# A helical minibinder against a BFN domain-containing protein

The target is a BFN domain-containing protein from the TACK group, or possibly one domain of it: MGVRVKVRIKYRGASLDLVALVNTGYETDVPEILVPMSVAEKLGLLPKLPNGTIIEMYKTASGLMRVYRVGGAYVSLLIGGVEGRSIETYIVISEYTDESLISDQLTSEFGIVIEDPAKGLWRLRGESLTRSSEKQSPIQSNIEELNDFRKG

The starting minibinder has 78 residues: GKEEKIRALKNKLMHLYFEKAYLETEFMGQVRYIRKSDKFSEKEKEELIEEAREEYLFHIARVLKGIDIVEKELEKLQ

The predicted pose of the binder on its target:
Amino acid sequence: MGVRVKVRIKYRGASLDLVALVNTGYETDVPEILVPMSVAEKLGLLPKLPNGTIIEMYKTASGLMRVYRVGGAYVSLLIGGVEGRSIETYIVISEYTDESLISDQLTSEFGIVIEDPAKGLWRLRGESLTRSSEKQSPIQSNIEELNDFRKG
Amino acid sequence: GKEEKIRALKNKLMHLYFEKAYLETEFMGQVRYIRKSDKFSEKEKEELIEEAREEYLFHIARVLKGIDIVEKELEKLQ
Repeated sequence: MGVRVKVRIKYRGASLDLVALVNTGYETDVPEILVPMSVAEKLGLLPKLPNGTIIEMYKTASGLMRVYRVGGAYVSLLIGGVEGRSIETYIVISEYTDESLISDQLTSEFGIVIEDPAKGLWRLRGESLTRSSEKQSPIQSNIEELNDFRKG
Repeated sequence: GKEEKIRALKNKLMHLYFEKAYLETEFMGQVRYIRKSDKFSEKEKEELIEEAREEYLFHIARVLKGIDIVEKELEKLQ
């Protein structure tokens, strides 16, 4: 099932805490968080997309997926309600997912080490404490497997 | 009702902003292609980019008008 972590997304004056899947193979040049439409709406990104939003085609297991990339967000890892370092991150909006996914670059910036993805076990780099995955968000129950994300 | 109309207008606005993003992405792609080409002089590149800009402005004008109309209609329903 994978490793899920709690994160805080900040965009302009909006802040939202959510559970995101650490999606190994979501390869990007920079830190990204892929979000469903409902999350984008809560962040104030819909219905009015910010100026400078661009369309990209991402490769998934089921084909090409159109996304809307928005710069200028900040995402931090939440552990026990404690906010870690804020990482400048692109928000990537998809019409075709109901689960939020973090890129390999963002995973690396958080210092996340996957111990056992089948059991949802992970730890922070430099720590021996093994942590369990967060529970999947209710809005993410129908997500298909995403084996690979790439900027197309 | 009023709630249903607001929802419909917000959906229309979202799709207009999606179309805006599409036109902007397309224009920037055309500019990038022209600038990378080795088929044209710098003067020819400037002319081609201006032609692409004029076409972009023509198409985006309708979308921007649509956005303005929908936003004003939403303001009336507050």

The binder's first helix lies across a largely hydrophobic site. Binder L13, M14, Y17 and F18 cover the target loop of L46, P47, K48 and L49, along with helical M37 and strand residue Y68. Farther along, binder K20 hydrogen bonds to target N51, while binder A21, Y22 and T25 meet target strand residue I55.

Every structure and effect here is a computed prediction, and nothing is measured in a laboratory. All replacements are in the binder, and each variant is compared with the template, the best design so far.

## The target loop and neighboring strands

What does Y17G+Y56F do to the starting design? It causes a large predicted loss. Binder Y17 had rested against target K48 and L49, whereas Y56, in the second helix, had no consistent contact. The variant cannot be placed reliably. Glycine removes the ring and tends to destabilize helices, making it the likelier cause.

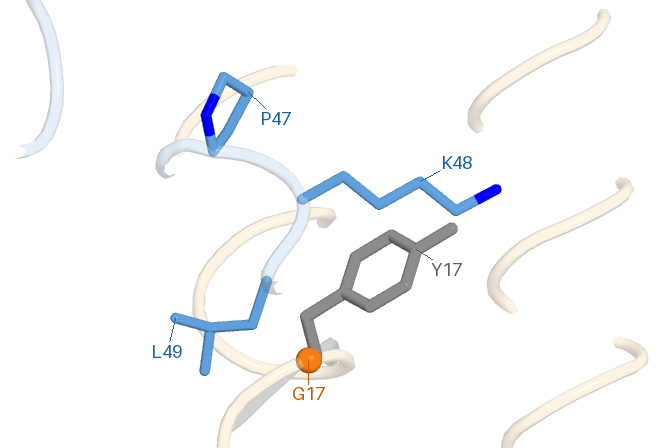
Y17G beside target P47, K48 and L49, with the old side chain gray, the new one orange and target residues blue. Dashes in these pictures mark polar contacts in a single prediction; the text goes by what most predictions agree on, which may be fewer bonds.

How does Y17S+A21V fare? Predicted binding is improved, and this becomes the template. Serine keeps the contact with target K48 and trades packing against target L49 for a hydrogen bond to its backbone. Where alanine reached only target I55, valine also meets L49, T53 and I54. Fuller hydrophobic packing may explain the gain, though neither replacement is isolated.

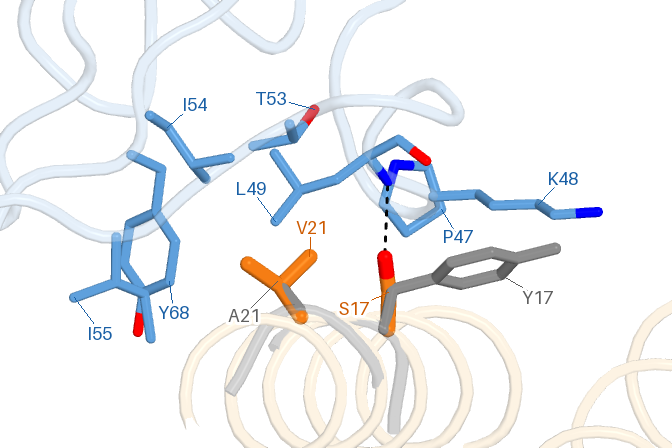
Y17S+A21V with target K48, L49, T53, I54 and I55.

What follows from S17Y+V21A+E71D? The combination is predicted to be neutral, so the template stays. Binder positions 17 and 21 recover their original contacts, and binder K10 leaves target P47. In the second helix, the shorter D71 keeps the salt bridge to target K48 but loses glutamate's packing. The contacts do not explain why undoing the earlier pair costs nothing here.

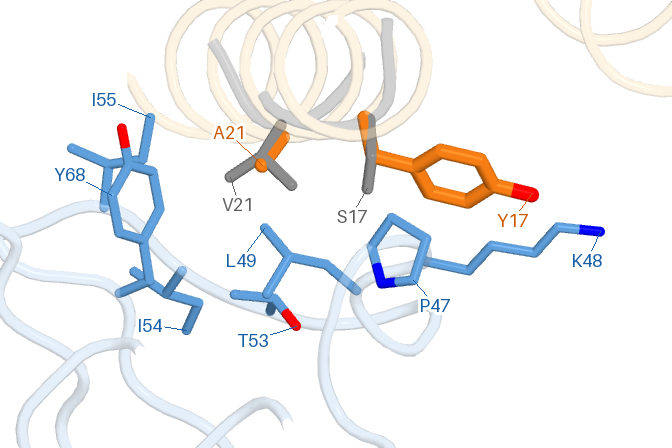
S17Y+V21A with target K48, L49, T53, I54 and I55.

What is the effect of L13R+I67D? The modelled interaction gets much weaker. Binder L13 had lain against target P47 and K48, with second-helix I67 grazing K48, and now no dependable arrangement emerges. Either new charge could disrupt hydrophobic packing, and arginine might also repel the target lysine.

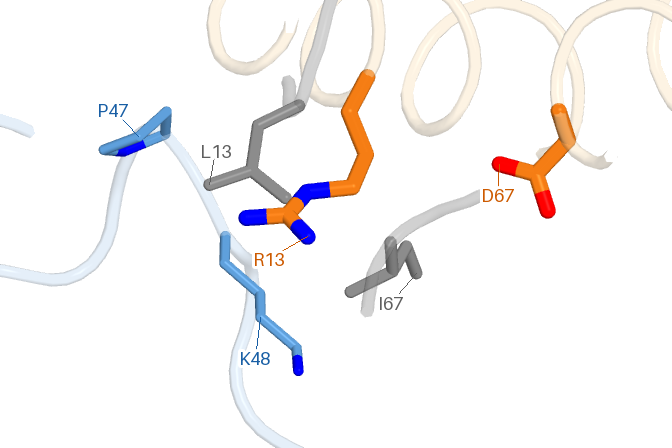
L13R+I67D near target P47 and K48.

How does L13Y+K20R+T25S compare? Predicted binding is reduced. Tyrosine keeps leucine's partners, but binder position 20 switches its hydrogen bond from target N51 to the L49 backbone. Serine only brushes target I55, losing threonine's hydrogen bond to that backbone. Binder V21 and E71 also lose packing against target I54 and K48, respectively, so several small disruptions may add up.

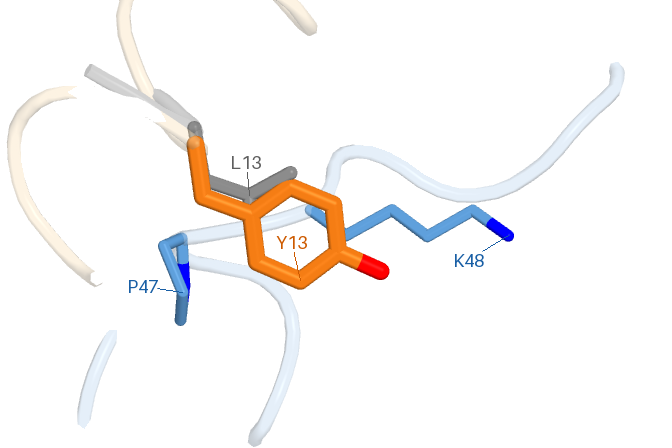
L13Y beside target P47 and K48.

## The target helix and the central patch

What happens with K10R+F18M+L57E? It brings a predicted gain and becomes the template. Arginine keeps lysine's contact with target P47 and adds a salt bridge to target E41. Methionine retains target M37 and Y68 but gives up phenylalanine's contacts with L46 and L49. Binder position 57 has no lasting contact either way. The new charge pair or methionine's flexibility could be responsible.

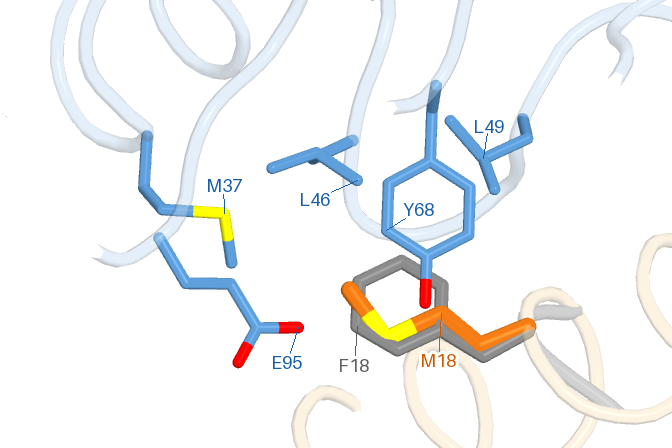
F18M among target M37, L46, L49, Y68 and E95.

What does V21L+Y22L+I67G do? Predicted binding is much weaker. Binder L21 keeps target T53 and I55 but exchanges L49 and I54 for Y68. Binder L22 still meets target I55, while G67 loses a faint contact with target K48. Although binder R7 gains a salt bridge to target E41, binder K20 and T25 lose their hydrogen bonds. Leucine may be too bulky at position 21, or glycine may loosen the second helix.

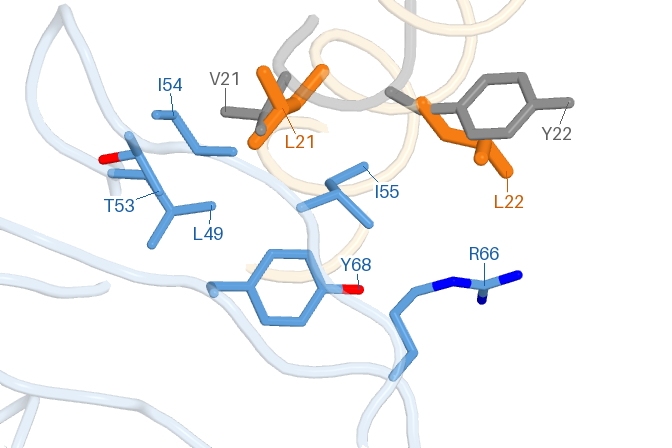
V21L+Y22L with target L49, T53, I54, I55 and Y68.

How does L13S fare alone? It is predicted to be strongly deleterious. Serine scarcely reaches target P47, which leucine had covered, and the binder shifts. Binder R10 and S17 lose their loop contacts, while binder M14 gains target E41 and binder H15 gains target M37 and E95. This single replacement suggests that the proline ring needs a substantial nonpolar partner.

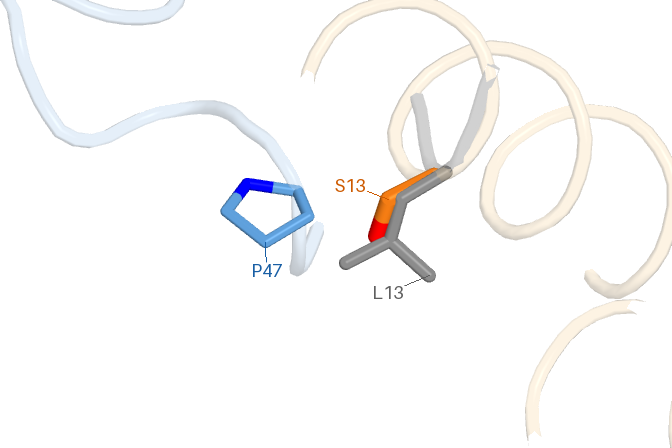
L13S beside target P47, with the old binder overlaid on the new pose.

What comes of M18R+E71D? The result is a predicted loss. Arginine keeps target Y68 and forms a salt bridge with target E95, but loses methionine's contact with target M37. Binder D71 preserves the bridge to target K48, and binder V21 gains target Y68. The added bridge may not repay the cost of putting a charge in a hydrophobic patch.

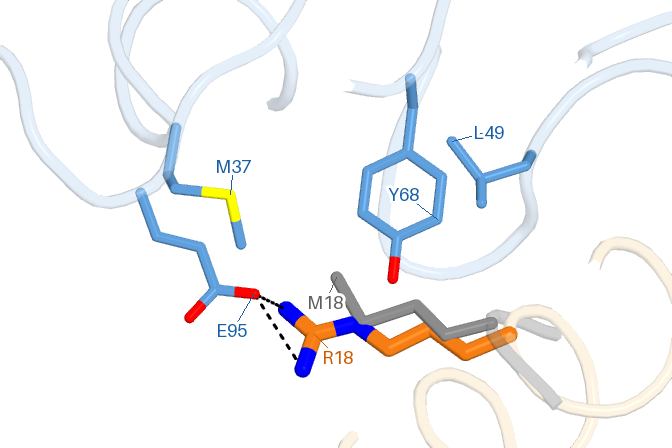
M18R among target M37, L49, Y68 and E95.

## Along the loop and its rim

What is the effect of L13Y+S17A? Predicted binding is weaker. Tyrosine stays against target P47, and alanine meets that proline too, giving up serine's contact with target K48 and hydrogen bond to L49. The binder shifts as with L13S, its R10 and M14 leaving target P47 and its K20 leaving target N51. Both variants containing L13Y lose ground, hinting at a poor fit, but neither isolates it.

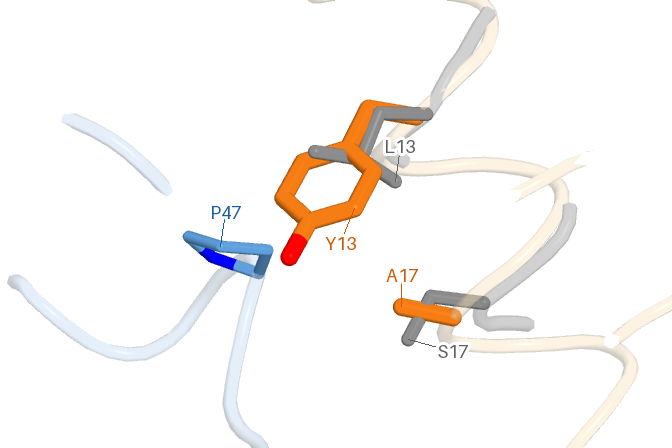
L13Y+S17A near target P47, with the old binder overlaid on the new pose.

What does K20A do by itself? The modelled interaction gets weaker. Alanine cannot make lysine's hydrogen bond to target N51, and binder T25 also loses its packing against target I55. The long polar side chain probably helps secure this edge in the template's pose.

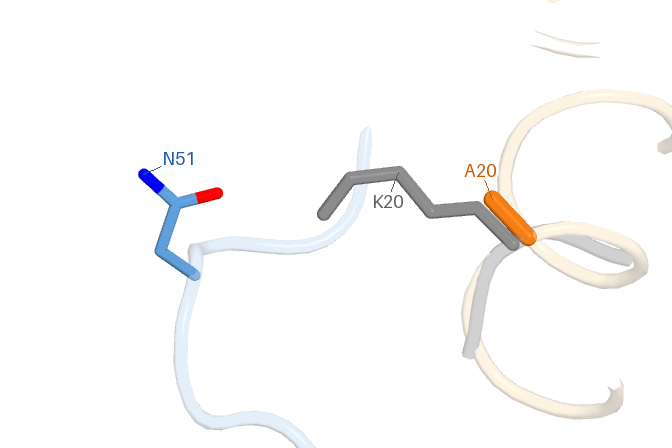
K20A beside target N51.

How does L13G+M28V compare? It is predicted to be deleterious. Glycine removes leucine's contact with target P47, and valine loses methionine's glancing contact with target I54. The binder shifts, gaining and losing the same contacts elsewhere as with L13S, which points toward the missing leucine. The contacts do not show why this loss is smaller.

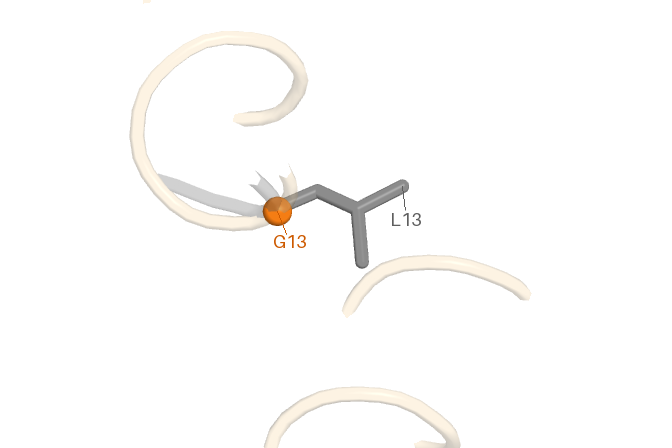
L13G with the old binder overlaid on the new pose and no target residue near enough to draw.

What happens with L13A+Y22I+E24L? Predicted binding is greatly reduced, and the binder sits in a different pose. Alanine loses target P47, binder position 22 moves from target I55 to Y58, M65 and V67, and position 24 grazes target N23 instead of T53. Losing the leucine anchor may contribute, although the three effects cannot be separated.

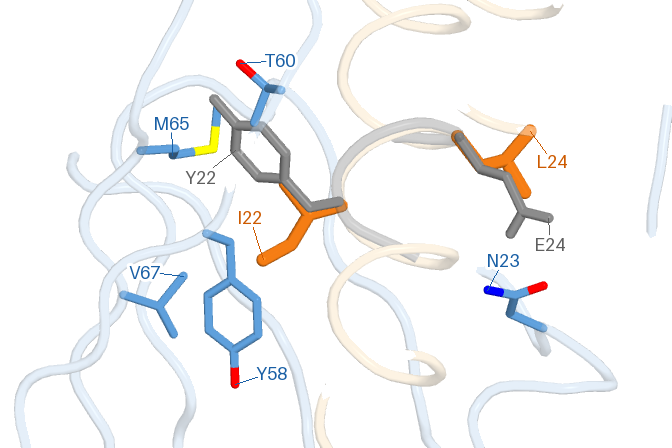
Y22I+E24L with target N23, Y58, M65 and V67, the old binder overlaid on the new pose.

## Across the face of the binder's first helix

What follows from R10K+M18F? This reversal gives a predicted loss. Lysine keeps target P47 but drops the salt bridge to target E41, while phenylalanine regains target L46 and L49. Because binder E57 remains, the earlier gain likely owes something to R10, M18 or both.

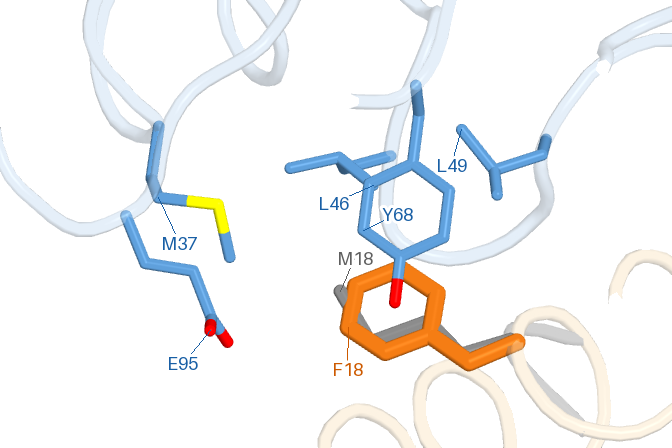
M18F among target M37, L46, L49, Y68 and E95.

How does M14F fare? Predicted binding is weaker. Phenylalanine meets target M37, L46 and P47 just as methionine did, but binder M18 loses target M37 and binder T25 loses packing against target I55. The rigid ring may hold neighboring side chains away from the surface.

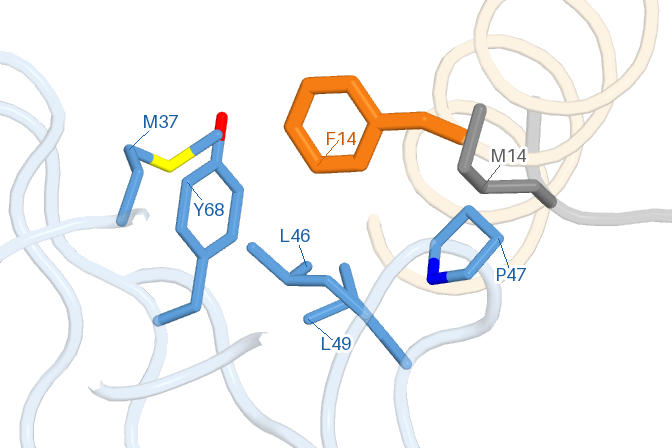
M14F with target M37, L46 and P47.

What does L13P+E24R do? It produces a large predicted loss. Binder L13 had covered target P47 and binder E24 had skimmed target T53, but the variant's placement is uncertain. Proline lacks the backbone hydrogen bond donor that a helix needs, so it plausibly distorts the binding face.

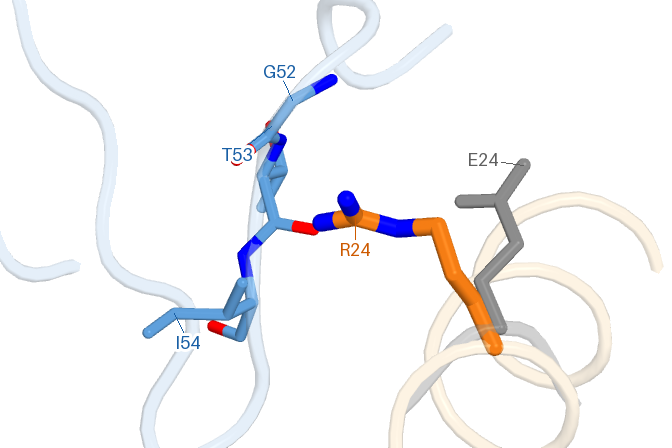
E24R near target G52, T53 and I54, with the variant overlaid on the template's pose.

What comes of L13D+M18Y+T25I? The modelled interaction gets far weaker, and no reliable pose is found. Aspartate puts a charge where leucine met target P47, tyrosine adds bulk where methionine met target M37 and Y68, and isoleucine lacks threonine's hydroxyl for bonding to the target I55 backbone. Any of these could contribute.

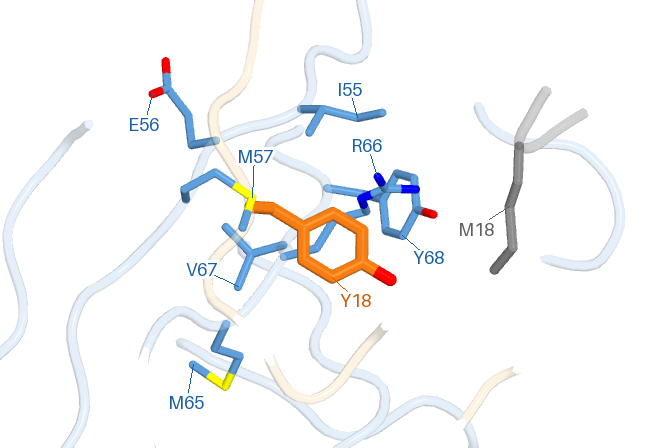
M18Y near target I55, R66 and Y68, with the variant overlaid on the template's pose.

What is the effect of S17Y alone? Predicted binding is stronger, and the variant becomes the template. Tyrosine gives up serine's hydrogen bond to target L49 and lies across target P47 as well as K48. The binder shifts, bringing its M14 to target E41 and its H15 to target M37 and E95, while binder R10, K20 and V21 release target P47, N51 and T53, respectively. Similar shifts accompany earlier losses, so the benefit may come from keeping the loop covered with both L13 and Y17.

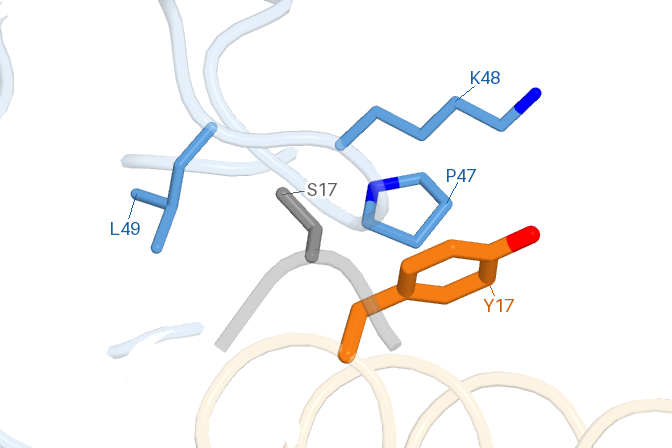
S17Y beside target P47, K48 and L49.

## The whole interface

This last template is the best design overall: GKEEKIRALRNKLMHLYMEKVYLETEFMGQVRYIRKSDKFSEKEKEELIEEAREEYEFHIARVLKGIDIVEKELEKLQ

It carries K10R+F18M+A21V+L57E, with the original tyrosine back at position 17. Its predicted binding is much stronger than the starting design's, and its interface is modelled with confidence.

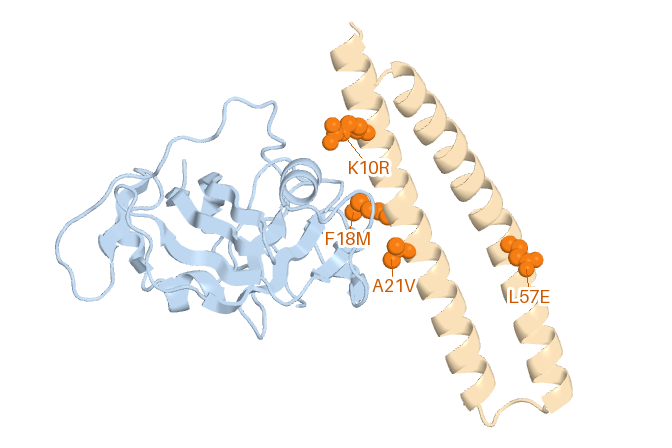
The final complex, with the target pale blue, the binder pale orange and side chains that differ from the start as orange spheres.

The predictions favor a helix with a hydrophobic center. Binder L13 covers target P47, and aromatic Y17 spans target P47 and K48. Methionine is preferred to phenylalanine at binder position 14, against target M37 and the loop. Flexible M18 against target M37 and Y68, and compact V21 against target L49, also appear suitable, though neither is tested alone. Binder Y22 and T25 extend the packing to target I55.

Around that center, the favored design has complementary polar groups: binder R7 and R10 pair with target E41, binder H15 hydrogen bonds to target E95, and binder E19 pairs with target R66. Lysine is favored over alanine at binder position 20, although its hydrogen bond is absent from the final pose.

The predictions most consistently disfavor variants that replace binder L13, whether with a small, polar, charged or aromatic residue. More tentatively, they argue against glycine or proline in the binding helix and against extra bulk or charge in the central patch.